Target, an SseB protein N-terminal domain-containing protein from Enterococcus: MDFQEIKKELTENNPHSFLETVFENEQDENSPIIFSHTLEEQFEQAIQYLASDDTISLDDLSNWKESGFLVVAQTIDGDYIAGTNEQTFVIPVSLYKADIESYQLKLPDFFIAYTNKTIISSILPKEP

Starting design, an 80-residue minibinder: SKEKEKLAKEYQKQIDVIRDIIKNKFDKLSLKDRANIRRKLNSILSELIKVATPEQVKKGQMEIVEAVNEYKERQRKKEQ

The binder meets the target through its second and third helices. Helix 2 runs from the target loop bearing E29, N30 and P32, past I34, Q74 and I76, to the target helix around Q42. Helix 3 lies against target Y49, L50 and V93 and reaches the acidic pair D77 and D79. All structures and binding effects are computed, and none was measured experimentally.

Carrying K58R, the binder is predicted to bind better than the starting design. The helix 3 lysine rests against target Y49, whereas arginine covers both Y49 and L50, and binder M62 gives up its own contact with L50. The broader guanidinium group may fit this end of the target helix better. This variant becomes the working design.

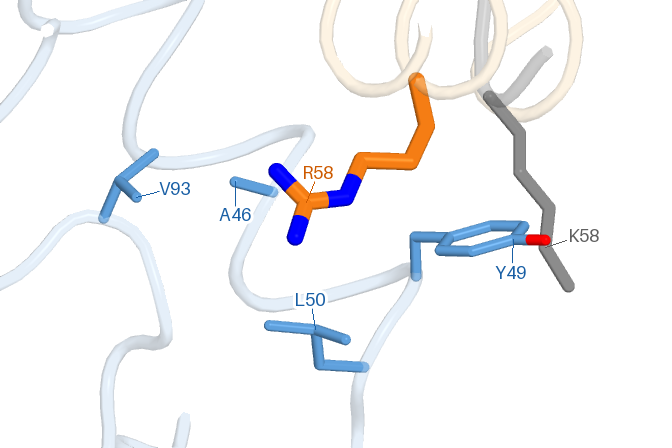
K58R beside target Y49 and L50, with the old side chain in gray, the new one in orange and target residues in blue. Throughout, dashed lines are the polar contacts of just the one model drawn; the description keeps to bonds found in a majority of the models.

The predicted effect of A35L is that binding gets much weaker. The helix 2 alanine only grazes target E29, S31, I34 and I76. Leucine presses against N30, S31, P32, I34 and I76, but binder L31 loses target P32 and binder R38 loses target I76. The added bulk appears to displace its neighbors, and alanine is retained.

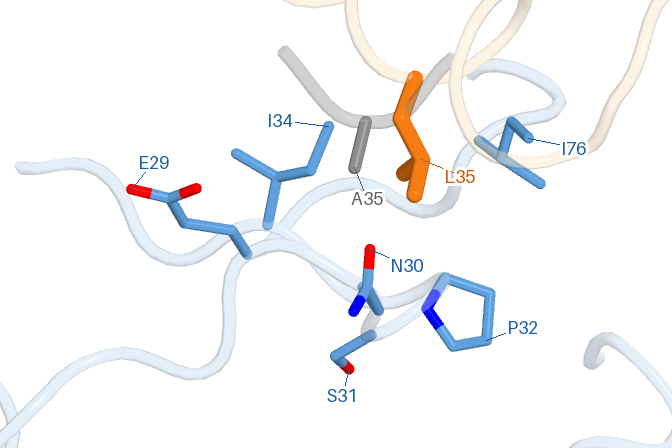
A35L among target N30, S31, P32, I34 and I76.

Introduced into the working design, K72P produces a large loss in predicted binding. In that design, the lysine lies against target D77 and forms a salt bridge with it. The variant cannot be placed reliably on the target. Proline removes the charge and probably disturbs helix 3, and either effect could contribute.

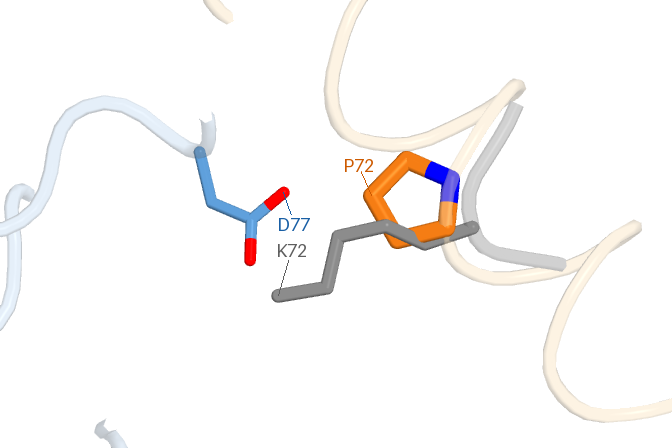
K72P near target D77, superimposed on the earlier design's pose.

With R34N in place, modelled binding falls sharply. The helix 2 arginine only brushes target I76, yet the asparagine variant yields no dependable binding arrangement. So marginal a contact does not explain the loss, although asparagine's low helix propensity or the missing charge may matter.

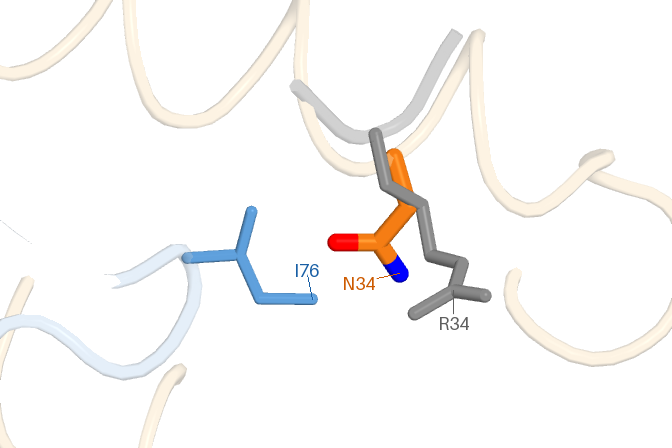
R34N near target I76, superimposed on the earlier design's pose.

For predicted binding to the target, L31W is detrimental. The helix 2 leucine sits against target N30 and P32. Tryptophan keeps P32 and extends to I76, K126, E127 and P128, but leaves N30. Farther along the helix, binder L45 and I49 lose target Q42 and E41, respectively, suggesting that the large ring is accommodated at a cost elsewhere.

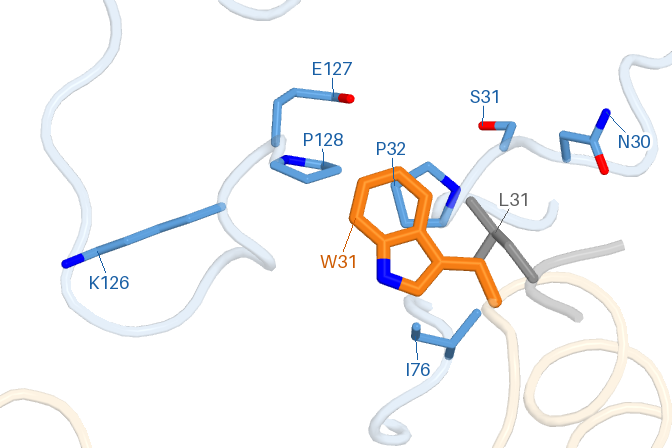
L31W with target N30, P32, I76 and K126 to P128.

Carrying R58H, the binder is expected to bind about as well as the working design. Histidine contacts target Y49 and L50 just as arginine does, so a flat ring seems able to stand in for the guanidinium group. Arginine is retained.

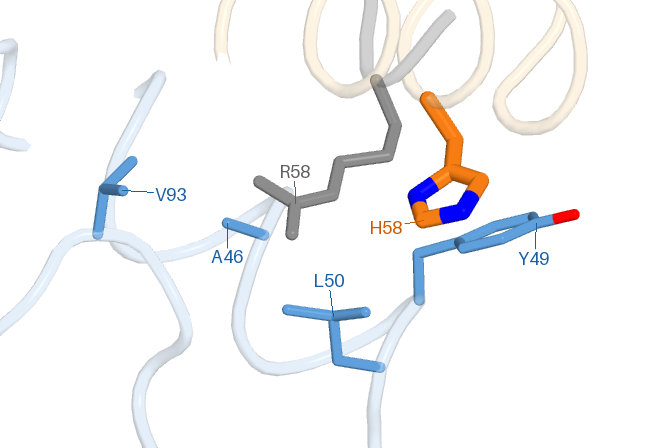
R58H beside target Y49 and L50.

The predicted effect of A35I is that binding gets much weaker. Where alanine makes only glancing contact, isoleucine lies against target N30, S31, P32 and I76, and binder L31 again loses target P32. Together with the leucine result, this suggests that position 35 has little room for a bulky side chain.

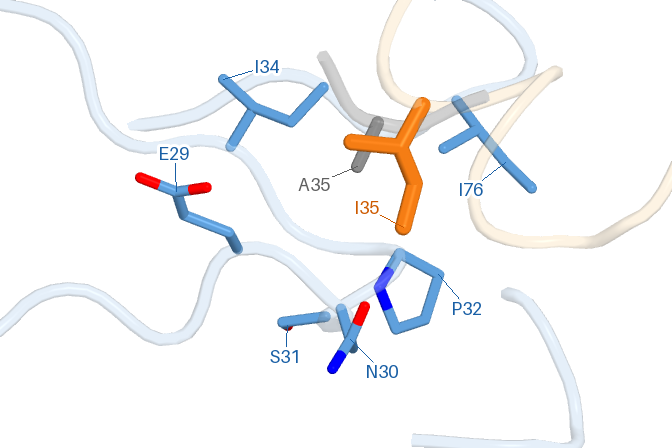
A35I among target N30, S31, P32, I34 and I76.

Introduced into the working design, K32R produces essentially no net change in computed binding. Both side chains reach from helix 2 to lie against target E29 and form a salt bridge, so either positive residue appears to serve. A new contact between binder A35 and target I34 brings no evident benefit, and lysine stays.

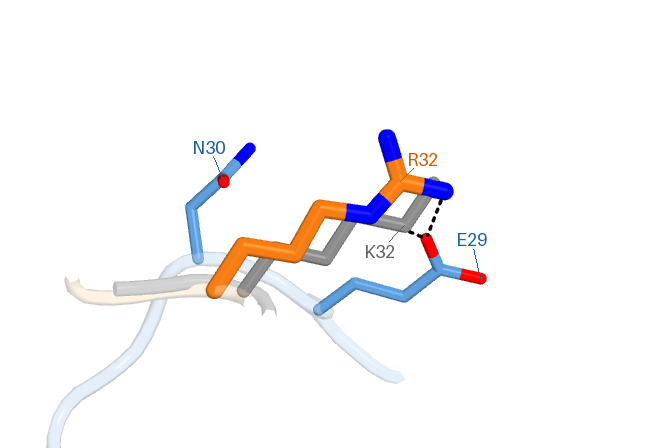
K32R beside target E29 and N30.

With R38Y in place, predicted binding falls steeply. The helix 2 arginine lies across target I34, Q74 and I76 and donates a hydrogen bond to the I76 backbone. No reliable complex emerges for tyrosine, whose rigid, neutral ring probably cannot reproduce this combination of reach and hydrogen bonding.

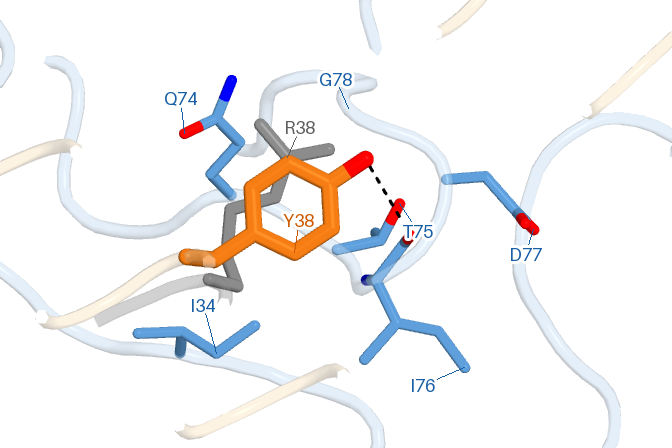
R38Y near target I34, Q74, I76 and D77, superimposed on the earlier design's pose.

For modelled binding, N42D is strongly detrimental. The helix 2 asparagine hydrogen bonds to target Q74 and, through its backbone, to target Q42. Aspartate bonds instead to target S36 and T38, and binder R38 loses its bond to the target I76 backbone. Aspartate is similar in size but lacks the amide donor and adds a charge, which plausibly upsets this polar network.

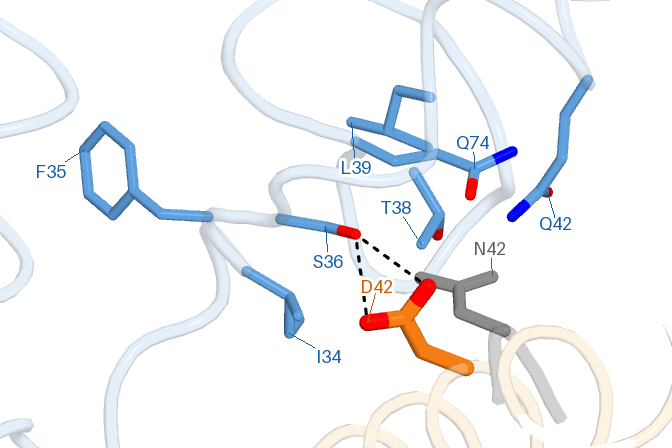
N42D with target S36, T38, Q42 and Q74.

Carrying R38Q, the binder is predicted to bind far worse than the working design. Glutamine still touches target I34 and I76 and forms a hydrogen bond with Q74, but the bond to the I76 backbone is gone. Both replacements at this position point to a need for arginine's charge or its ability to reach the target backbone.

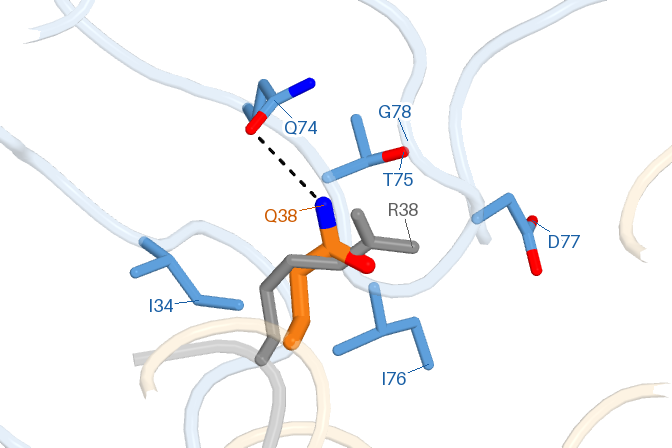
R38Q near target I34, Q74, I76 and D77.

The expected effect of E55D is that binding gets weaker. The helix 3 glutamate just reaches target Y49, while the shorter aspartate makes no consistent target contact. This small difference hardly accounts for the result, and aspartate's poorer fit to a helix may contribute.

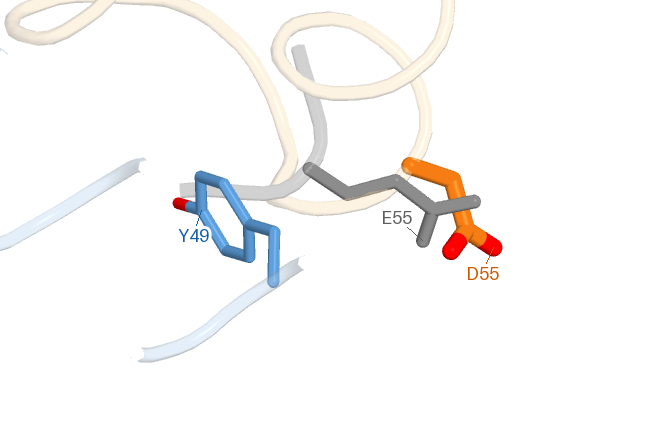
E55D near target Y49.

Introduced into the working design, S43D produces a gain in predicted binding. Neither residue at this helix 2 position holds a persistent contact with the target, so the contacts leave the gain unexplained. An interaction with nearby positive residues on the binder's own helix is one possibility. The mutation is carried forward, making the working design K58R+S43D.

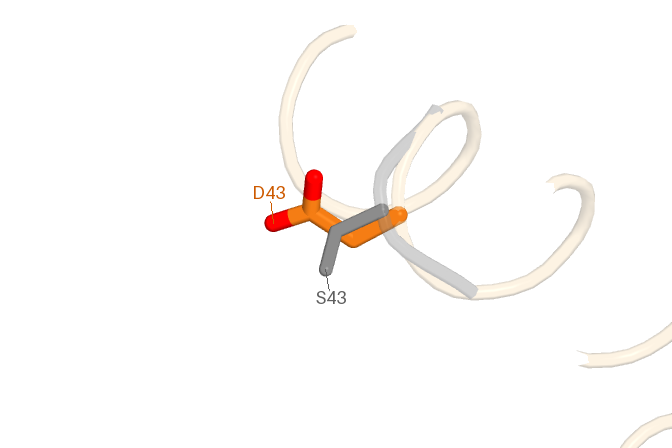
S43D, with no target residue near enough to be drawn.

With F26W in place, computed binding falls. The helix 1 phenylalanine has no regular target partner, whereas tryptophan forms a hydrogen bond with target D77. Binder K72 moves its salt bridge from target D77 to D79, and binder I49 loses target Q42. The new bond apparently does not repay the cost of fitting the larger ring.

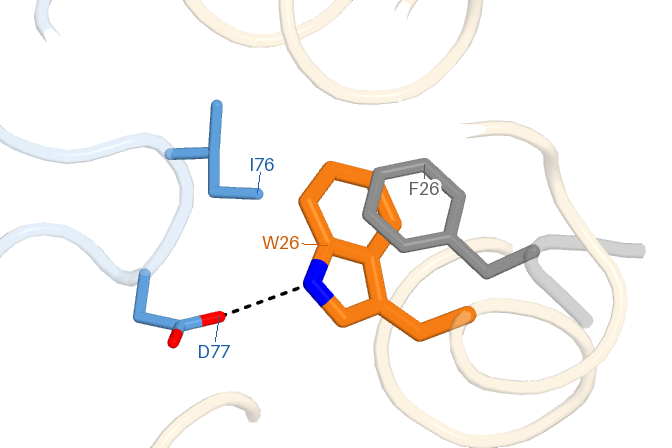
F26W near target I76 and D77.

For predicted binding, K32H is detrimental. Histidine stays against target E29 and hydrogen bonds to its backbone, but the lysine's salt bridge disappears. Because arginine is tolerated here and the mostly neutral histidine is less so, positive charge is probably the useful feature.

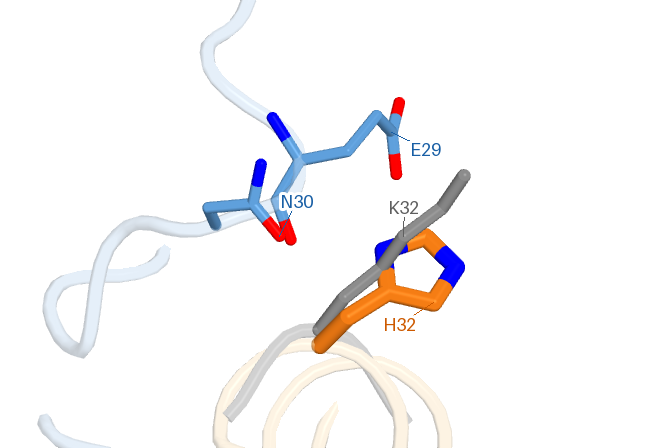
K32H beside target E29 and N30.

Carrying L31N, the binder is predicted to bind far better than the working design. Asparagine preserves leucine's contacts with target N30 and P32 and adds a hydrogen bond to the N30 backbone. The binder also shifts on the target. Its R38 leaves target I76 and bonds to the D77 backbone, its R34 settles against I76, and its R39 loses target I34. A compact amide seems to suit this loop better than leucine or tryptophan, although the new bond cannot be separated from the shift. The mutation joins the working design.

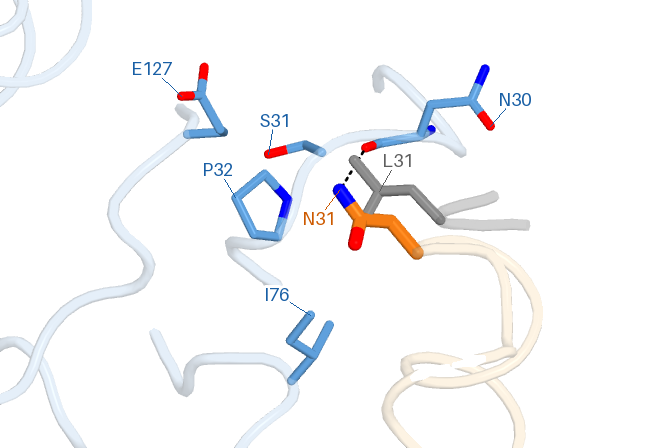
L31N with target N30, S31, P32 and I76.

The predicted effect of I21L is that binding gets neither appreciably stronger nor weaker. Neither side chain engages the target consistently from this helix 1 position, and the two are similar in size and hydrophobicity. Isoleucine is retained.

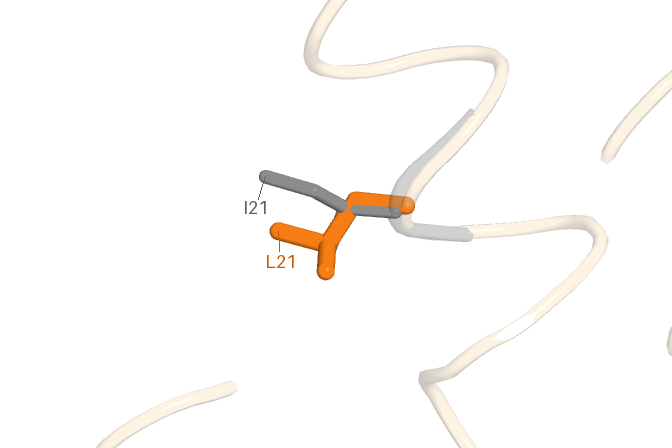
I21L, with no target residue near enough to be drawn.

The best design overall is K58R+S43D+L31N, which has a confidently modelled interface and is predicted to bind far better than the starting design.

Final sequence: SKEKEKLAKEYQKQIDVIRDIIKNKFDKLSNKDRANIRRKLNDILSELIKVATPEQVRKGQMEIVEAVNEYKERQRKKEQ

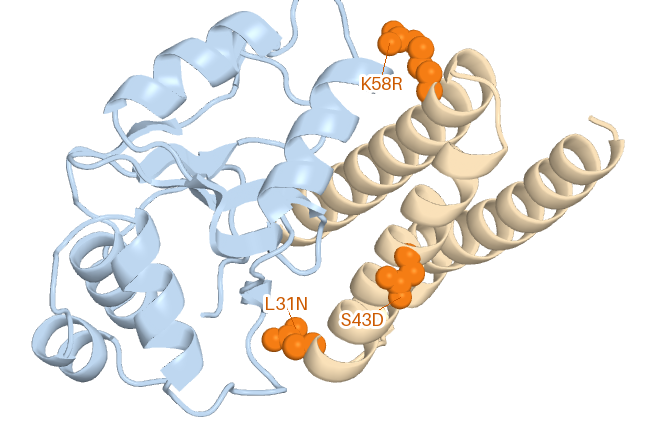
The final complex, with the target in pale blue, the binder in pale orange and the side chains from L31N, S43D and K58R as orange spheres.

On binder helix 2, the predictions favor a compact hydrogen-bonding residue at 31 for the target N30 backbone, lysine or arginine at 32 for target E29, and a small residue at 35. They also favor arginine at 38, reaching the target backbone around I76 and D77, and a neutral amide at 42 for target Q42 and Q74. Arginine at 34 and aspartate at 43 are preferred for reasons the contacts do not establish.

On binder helix 3, the predictions favor arginine or histidine at 58 against target Y49 and L50, glutamate over aspartate at 55, and retaining lysine at 72 beside target D77 and D79. Binder I49, V57, M62, V65 and V68 cover the hydrophobic surface of target Y49, L50 and V93 in the final model, although no variant tests them. The changes to avoid are added bulk at 26, 31 or 35, loss of the positive residues at 32, 34 or 38, aspartate at 42 and proline at 72. Overall, the models favor well-placed polar and charged groups over larger side chains that merely touch more of the target.